# Nanobody changes against UPF0179 protein AMQ22_01036

Target, UPF0179 protein AMQ22_01036 from Euryarchaeota: MILTLLPKNLAKPGFSFVAGEGDKECKECRFYKTCVENLKPGRIYTVSSVRNIEHPCKIHDSGVKIVEVNESKIEAAIPKKYAIEGATSIFSFSCNERCQYHDLCVPDGIKIGDKFHIIAINEKLECPLGNNILRITLKRKD

Starting nanobody, numbered sequentially along the chain: QVQLVESGGGLVQVGGSLRLSCVVSGSIFRYSTVGWYRQAPGKRREMVADIASDGSTDYAGSVKGRFTISRDNAKKTSYLQMNNVKPEDTGVYYCRLESQMDYWGQGTQVTVSS

Predicted complex (target, then binder):
Amino acid sequence: MILTLLPKNLAKPGFSFVAGEGDKECKECRFYKTCVENLKPGRIYTVSSVRNIEHPCKIHDSGVKIVEVNESKIEAAIPKKYAIEGATSIFSFSCNERCQYHDLCVPDGIKIGDKFHIIAINEKLECPLGNNILRITLKRKD
Amino acid sequence: QVQLVESGGGLVQVGGSLRLSCVVSGSIFRYSTVGWYRQAPGKRREMVADIASDGSTDYAGSVKGRFTISRDNAKKTSYLQMNNVKPEDTGVYYCRLESQMDYWGQGTQVTVSS
Repeated sequence: MILTLLPKNLAKPGFSFVAGEGDKECKECRFYKTCVENLKPGRIYTVSSVRNIEHPCKIHDSGVKIVEVNESKIEAAIPKKYAIEGATSIFSFSCNERCQYHDLCVPDGIKIGDKFHIIAINEKLECPLGNNILRITLKRKD
Repeated sequence: QVQLVESGGGLVQVGGSLRLSCVVSGSIFRYSTVGWYRQAPGKRREMVADIASDGSTDYAGSVKGRFTISRDNAKKTSYLQMNNVKPEDTGVYYCRLESQMDYWGQGTQVTVSS
């Protein structure tokens, strides 16, 4: 369970976001540790629950709410030979081709060198380069 | 590192149409709510329209039925189609990405003339 703060209008279960580094004003905020330092910049988090606790915020005019988040599941495309359900691996895949699947082959929220495990193996994708790739659902591991 | 660039502003006659674009550099676009805001001289910046990551939209009452917001995630671009423009639509239009953090573009001028 990870706590952070989100604008009131975005603080709802199932909302996903990319963690930011915070503004200079955030470094002076009494909630900086909970809001910003609890998260890793560039990773994707999903709200699991919303606490009924509101605070003013210099960045968000409507104020913010405390939320519970988890690091989000990631949709990606990887070669079939590496797609073993439940396996823990090191993410090492990249692609320079700008095709319809680019955002799956170079997904947000995970970097080369990160550990991950496969939660689900989904459909085969028709890679324009002829690679044998599958759509998967993964979760990054610490 | 996140940059928002608005374009498509200019002079438009009352009752005319104009299409604004906001191109975002960076991977954050897909997870963000994209908003269009406007500011007339001496006035506060006001919301015009926004479009969430799931495609759901919201509009200010003053533009509902006249303006349409859309997004193209592949191009990391949001569009604001302005139809039947009125003199009160004059102002600087800003693109906003709202998520945990808040990012703003530099703005593009829209001037409605009779």

All structures were modelled, and all effects on binding were predicted from them rather than measured.

## CDR3

E98L+S99G ranked lower than the starting design. Leu98 lay against target Leu10 as the glutamate had, while Gly99 gave up the serine's faint contacts with target Phe17, Val18 and His60. These small differences did not clearly explain the drop.

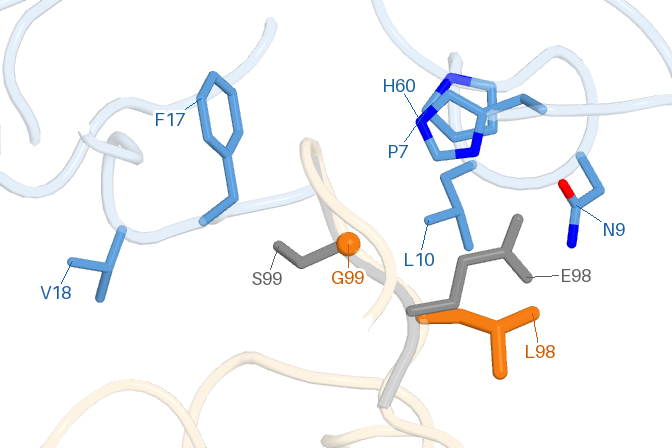
E98L+S99G near target Pro7, Leu10 and Phe17, with old side chains gray, new ones orange and target residues blue. Each close-up shows one of several predicted models, with close polar atoms joined by dashes; a bond that most other predictions lack is treated as absent in the text.

R96G was strongly disfavored by the calculation, and the nanobody could no longer be placed reliably. Arg96 had only grazed target His60, so it may have mattered more for supporting CDR3.

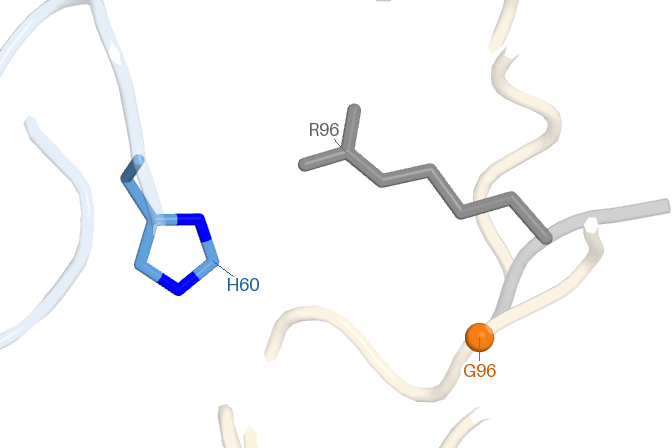
R96G beside target His60.

With S99N+M101P+D102L, the modelled interaction got much weaker, leaving no dependable binding geometry. In the parent, Met101 rested on target Gly20 and Gly22, and Asp102 on target Ile59 and His60. Proline may have distorted the loop, but its effect could not be separated from the others.

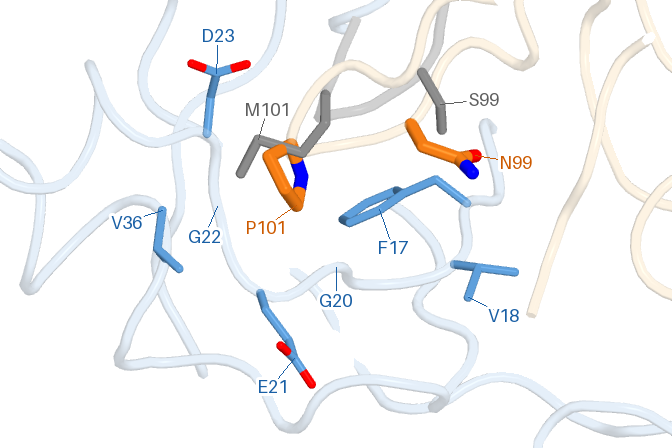
S99N and M101P near target Phe17, Gly20 and Gly22.

## CDR3 and the other loops

S53T+Q100W was expected to be a stronger binder and became the parent. Position 53 in CDR2 made no lasting contact before or after. Trp100 kept the glutamine's hydrogen bonds to target Thr4 and His60 and its packing against Leu6 and Phe17. It traded hydrogen bonds to the backbone of target Gly20 and Cys35 for broad contact with those residues and with Ala19, Gly22, Val36 and Leu39. The large ring probably filled this mostly nonpolar pocket better, although it was not tested alone.

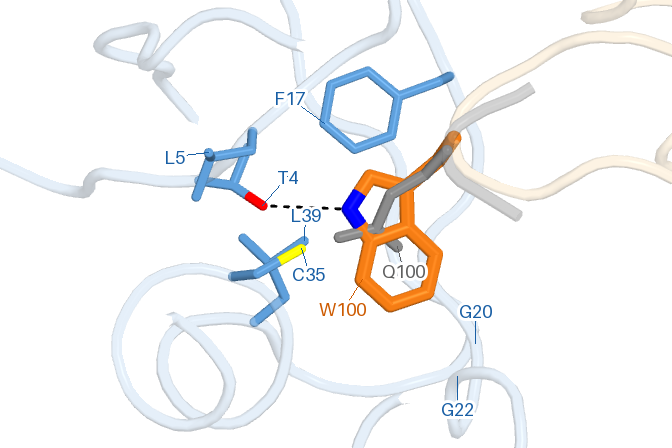
Q100W among target Thr4, Phe17, Cys35 and Leu39.

T33Y, in CDR1, was superior by the score and was carried forward. Threonine had hardly reached target Leu10, whereas tyrosine lay against Leu10 and Phe15 and hydrogen-bonded to Lys12. A ring with a polar tip seemed well suited to this mixed surface. The binder's Tyr31 also gained contact with target Phe17.

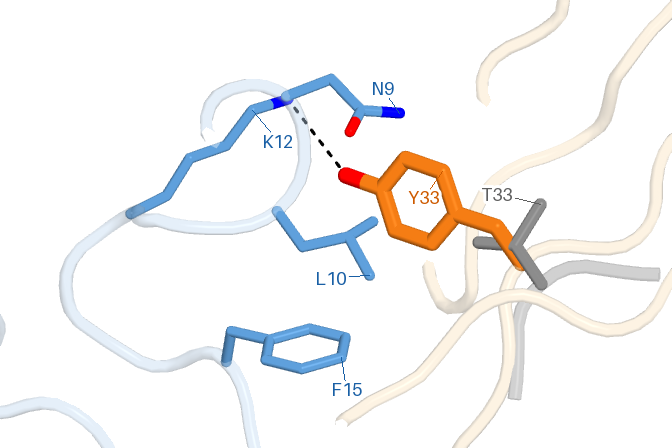
T33Y with target Leu10, Lys12 and Phe15.

E98L alone left the ranking about level and was not kept. In this parent, Glu98 hydrogen-bonded to target Asn9. Leucine replaced that bond with nonpolar contact against target Pro7 and Leu10, apparently an even exchange.

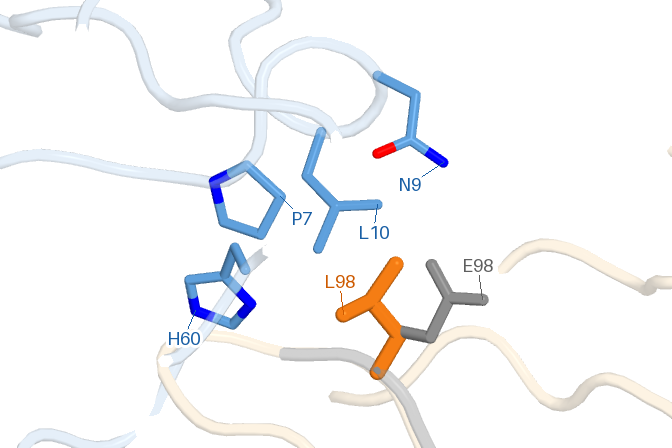
E98L near target Pro7, Asn9 and Leu10.

S99G+W100M+M101F was inferior by the score. Met100 still occupied the pocket but lost the hydrogen bond to target Thr4 and the contacts with Gly20, Gly22 and Val36. Phe101 reached target Gly20 and Cys26 but left Ile59, and Gly99 made only slight contact. The less complete filling of the pocket was a plausible cause.

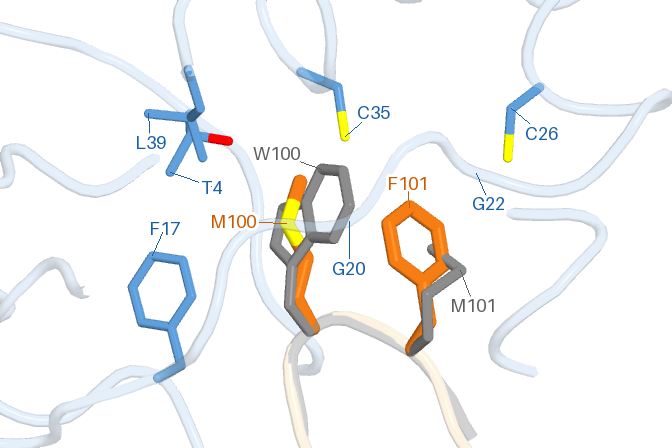
W100M and M101F with target Thr4, Phe17, Gly22 and Cys26.

The calculation favored I28G+M101F+D102I, which became the parent. Ile28 had no persistent contact by this stage, whereas the Gly28 backbone hydrogen-bonded to target Asp108. Phe101 added target Asp23 to the methionine's contacts with Gly22 and Ile59. Ile102 settled against target Ile59 and His60, which the aspartate had only skimmed in this parent, plausibly a better nonpolar match.

Framework Ala74 also met target Gln100, while the binder's Ser27 lost its hydrogen bond to target Asp108 and its Lys76 lost a salt bridge to target Asp103. No single change could be credited with the gain.

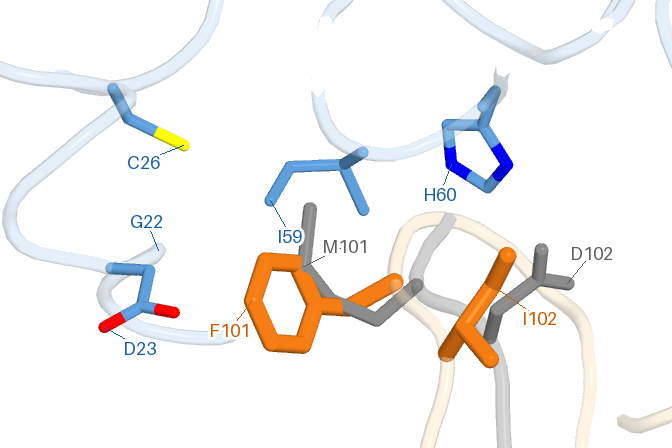
M101F and D102I against target Gly22, Asp23, Ile59 and His60.

## CDR1 together with CDR3

G28Y+W100R ranked far lower. Tyr28 touched target Val18 but lacked the backbone bond to Asp108. Arg100 kept the hydrogen bonds to target Thr4 and His60 and added one to the Cys35 backbone, yet lost contact with Gly20, Glu21, Gly22, Val36 and Leu39. A charged group in this largely nonpolar pocket probably cost more than the added bond returned.

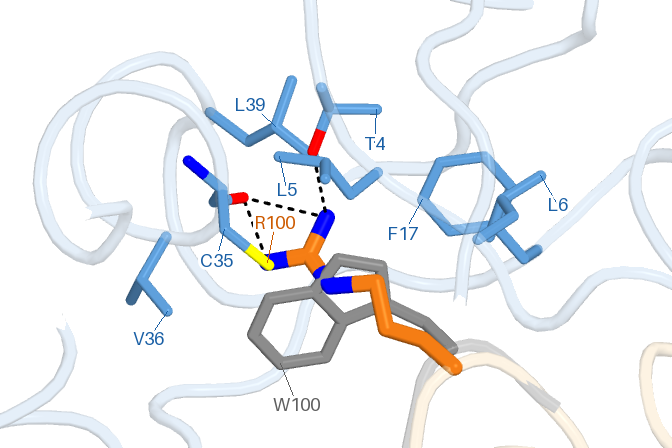
W100R among target Thr4, Phe17, Cys35 and Leu39.

Y31D+S99N was predicted to be a much weaker binder. Tyr31 had covered target Ser16, Phe17, Val18, Ile44 and Asp108, while the short aspartate only brushed Phe15 and Ser16. Asn99, like serine, made marginal contacts, and Gly28 lost its bond to target Asp108. Removing the ring and placing a negative charge near that aspartate could both have contributed.

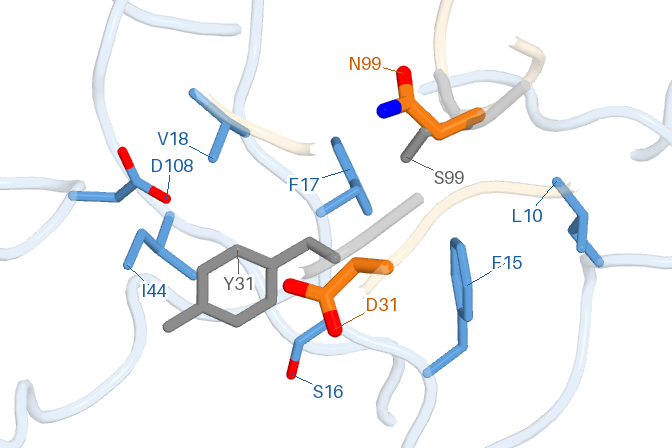
Y31D+S99N near target Phe15, Phe17, Val18 and Asp108.

For S27N+R30M+F101Y, the modelled interaction got weaker. Asn27 stayed peripheral, and Tyr101 kept the phenylalanine's contacts while adding a hydrogen bond to target Asp23. Met30 still touched target Asp103 but could not form the arginine's salt bridge with it, a possible reason for the decline.

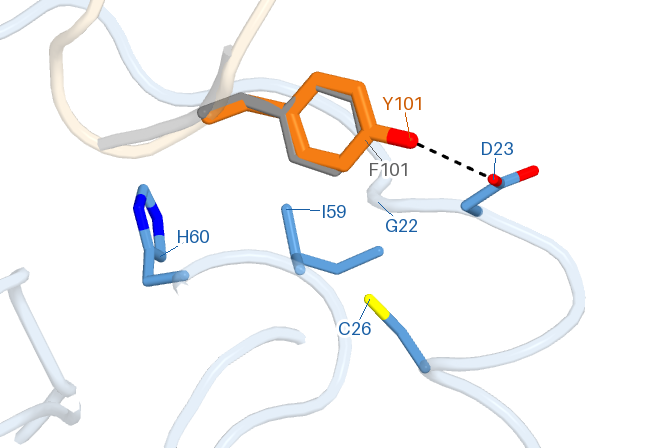
F101Y beside target Gly22, Asp23 and Ile59.

G28K+S99R was far inferior by the score, and its position on the target was uncertain. Gly28 had bonded to target Asp108 through its backbone, and Ser99 had sat loosely by target Pro7, Leu10, Phe15, Phe17 and His60. Either long, charged replacement may have been hard to accommodate.

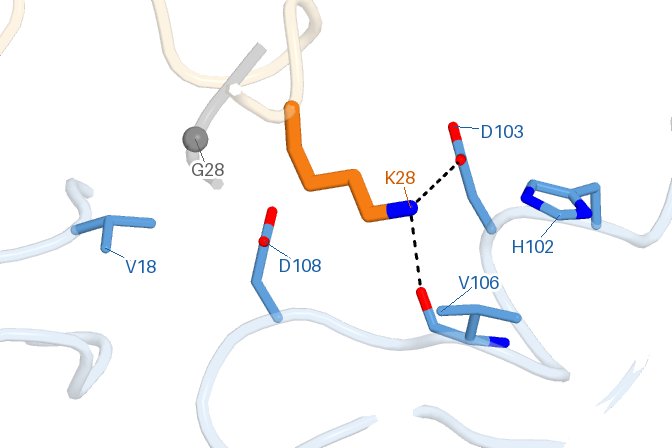
G28K near target Val18, Asp103 and Asp108.

S27T+S99R also ranked far lower, with no trustworthy model of the complex. Ser27 had only lightly touched target Val18 and Asp108, and threonine was a mild replacement. Suspicion therefore fell on the change shared with the previous mutant, which put arginine into mostly nonpolar surroundings.

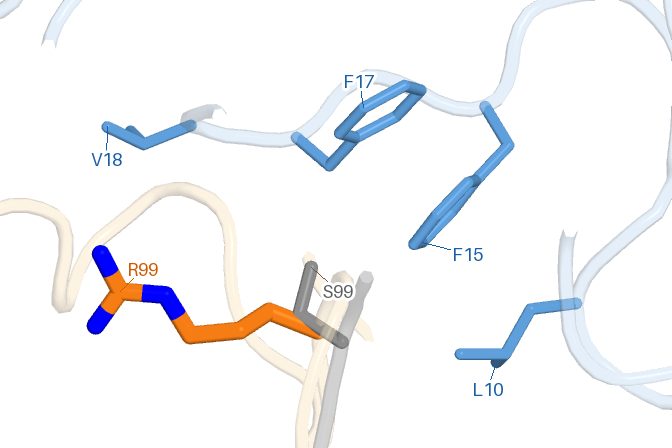
S99R near target Leu10, Phe15, Phe17 and Val18.

The calculation heavily disfavored S27F+Y31S+W100V and gave it no reliable placement. Besides enlarging the peripheral residue 27, this mutant removed the ring over target Val18 and Ile44 and the ring in the pocket. Serine and valine were probably too small to stand in for them.

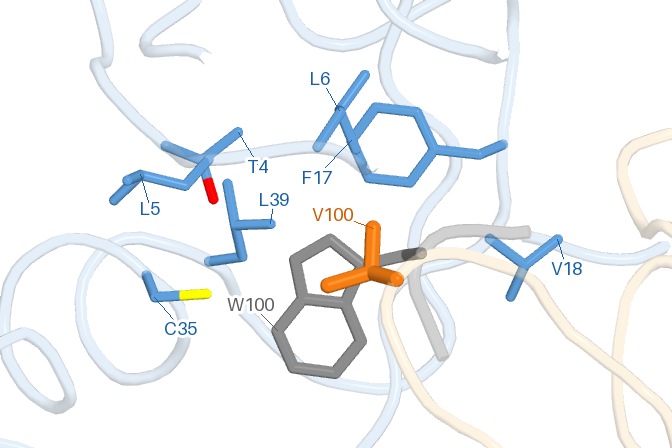
W100V among target Leu6, Phe17, Cys35 and Leu39.

S27R+F101Y ranked about the same as the parent, which was retained. Arg27 reached target Val18 and Gly42 and formed a salt bridge with Glu21, and Tyr101 again hydrogen-bonded to target Asp23. The cost of taking these polar groups out of water may have cancelled the benefit.

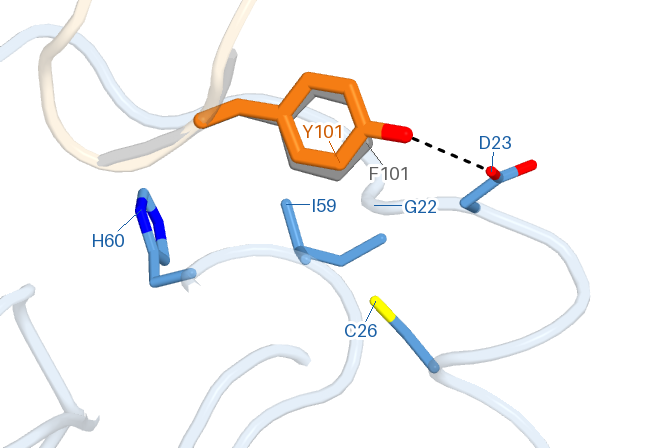
F101Y with target Gly22, Asp23 and Ile59.

E98L+S99G, made on the current parent, was expected to be a stronger binder and was kept. Leu98 added target Pro7 to the glutamate's contact with Leu10. Gly99 lost faint contacts with target Phe15 and Phe17 and came near Leu6, while the binder's Tyr33 regained its packing against target Phe15.

The same pair had ranked lower in the starting design, so its effect depended on the rest of the nanobody. Glycine may have given the loop room to settle among the larger side chains introduced since, though the contacts did not establish this.

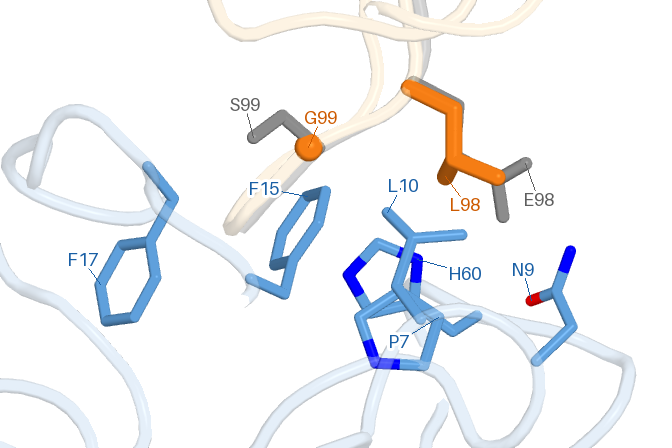
E98L+S99G near target Pro7, Leu10, Phe15 and His60.

## The whole interface

The best design carried I28G+T33Y+S53T+E98L+S99G+Q100W+M101F+D102I. It ranked far higher than the start, and its interface was predicted with confidence.

Final nanobody: QVQLVESGGGLVQVGGSLRLSCVVSGSGFRYSYVGWYRQAPGKRREMVADIATDGSTDYAGSVKGRFTISRDNAKKTSYLQMNNVKPEDTGVYYCRLLGWFIYWGQGTQVTVSS

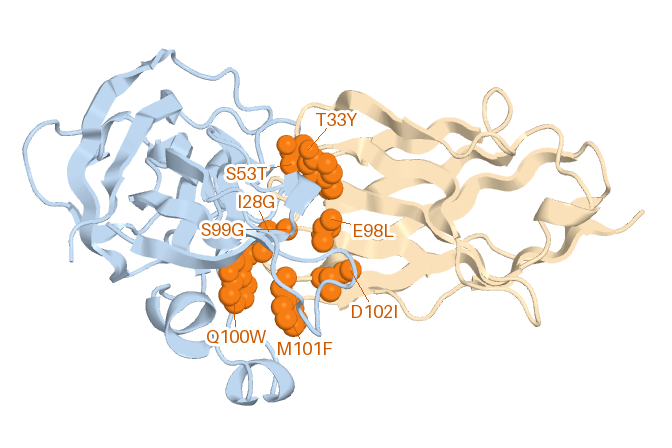
The final complex, with the target pale blue, the binder pale orange and side chains that differ from the start as orange spheres.

The predictions favored an interface built around binder Trp100, filling the pocket of target Leu6, Phe17, Cys35, Val36 and Leu39 and hydrogen-bonding to Thr4. They also favored Tyr31 over target Val18 and Ile44, and Tyr33 against target Leu10, Phe15 and Lys12. Nonpolar Leu98, Phe101 and Ile102 and small Gly28 and Gly99 were favored in combination, with the leucine by target Pro7 and Leu10 and the other two large side chains by target Ile59.

The calculations argued for keeping binder Arg96 and, less clearly, Arg30 opposite target Asp103. They generally disfavored mutants with smaller or charged residues at binder positions 31 and 100, anything larger than serine at 99, or proline at 101, although these changes always came with others. Extra polar contacts from positions 27 and 101 brought no predicted gain.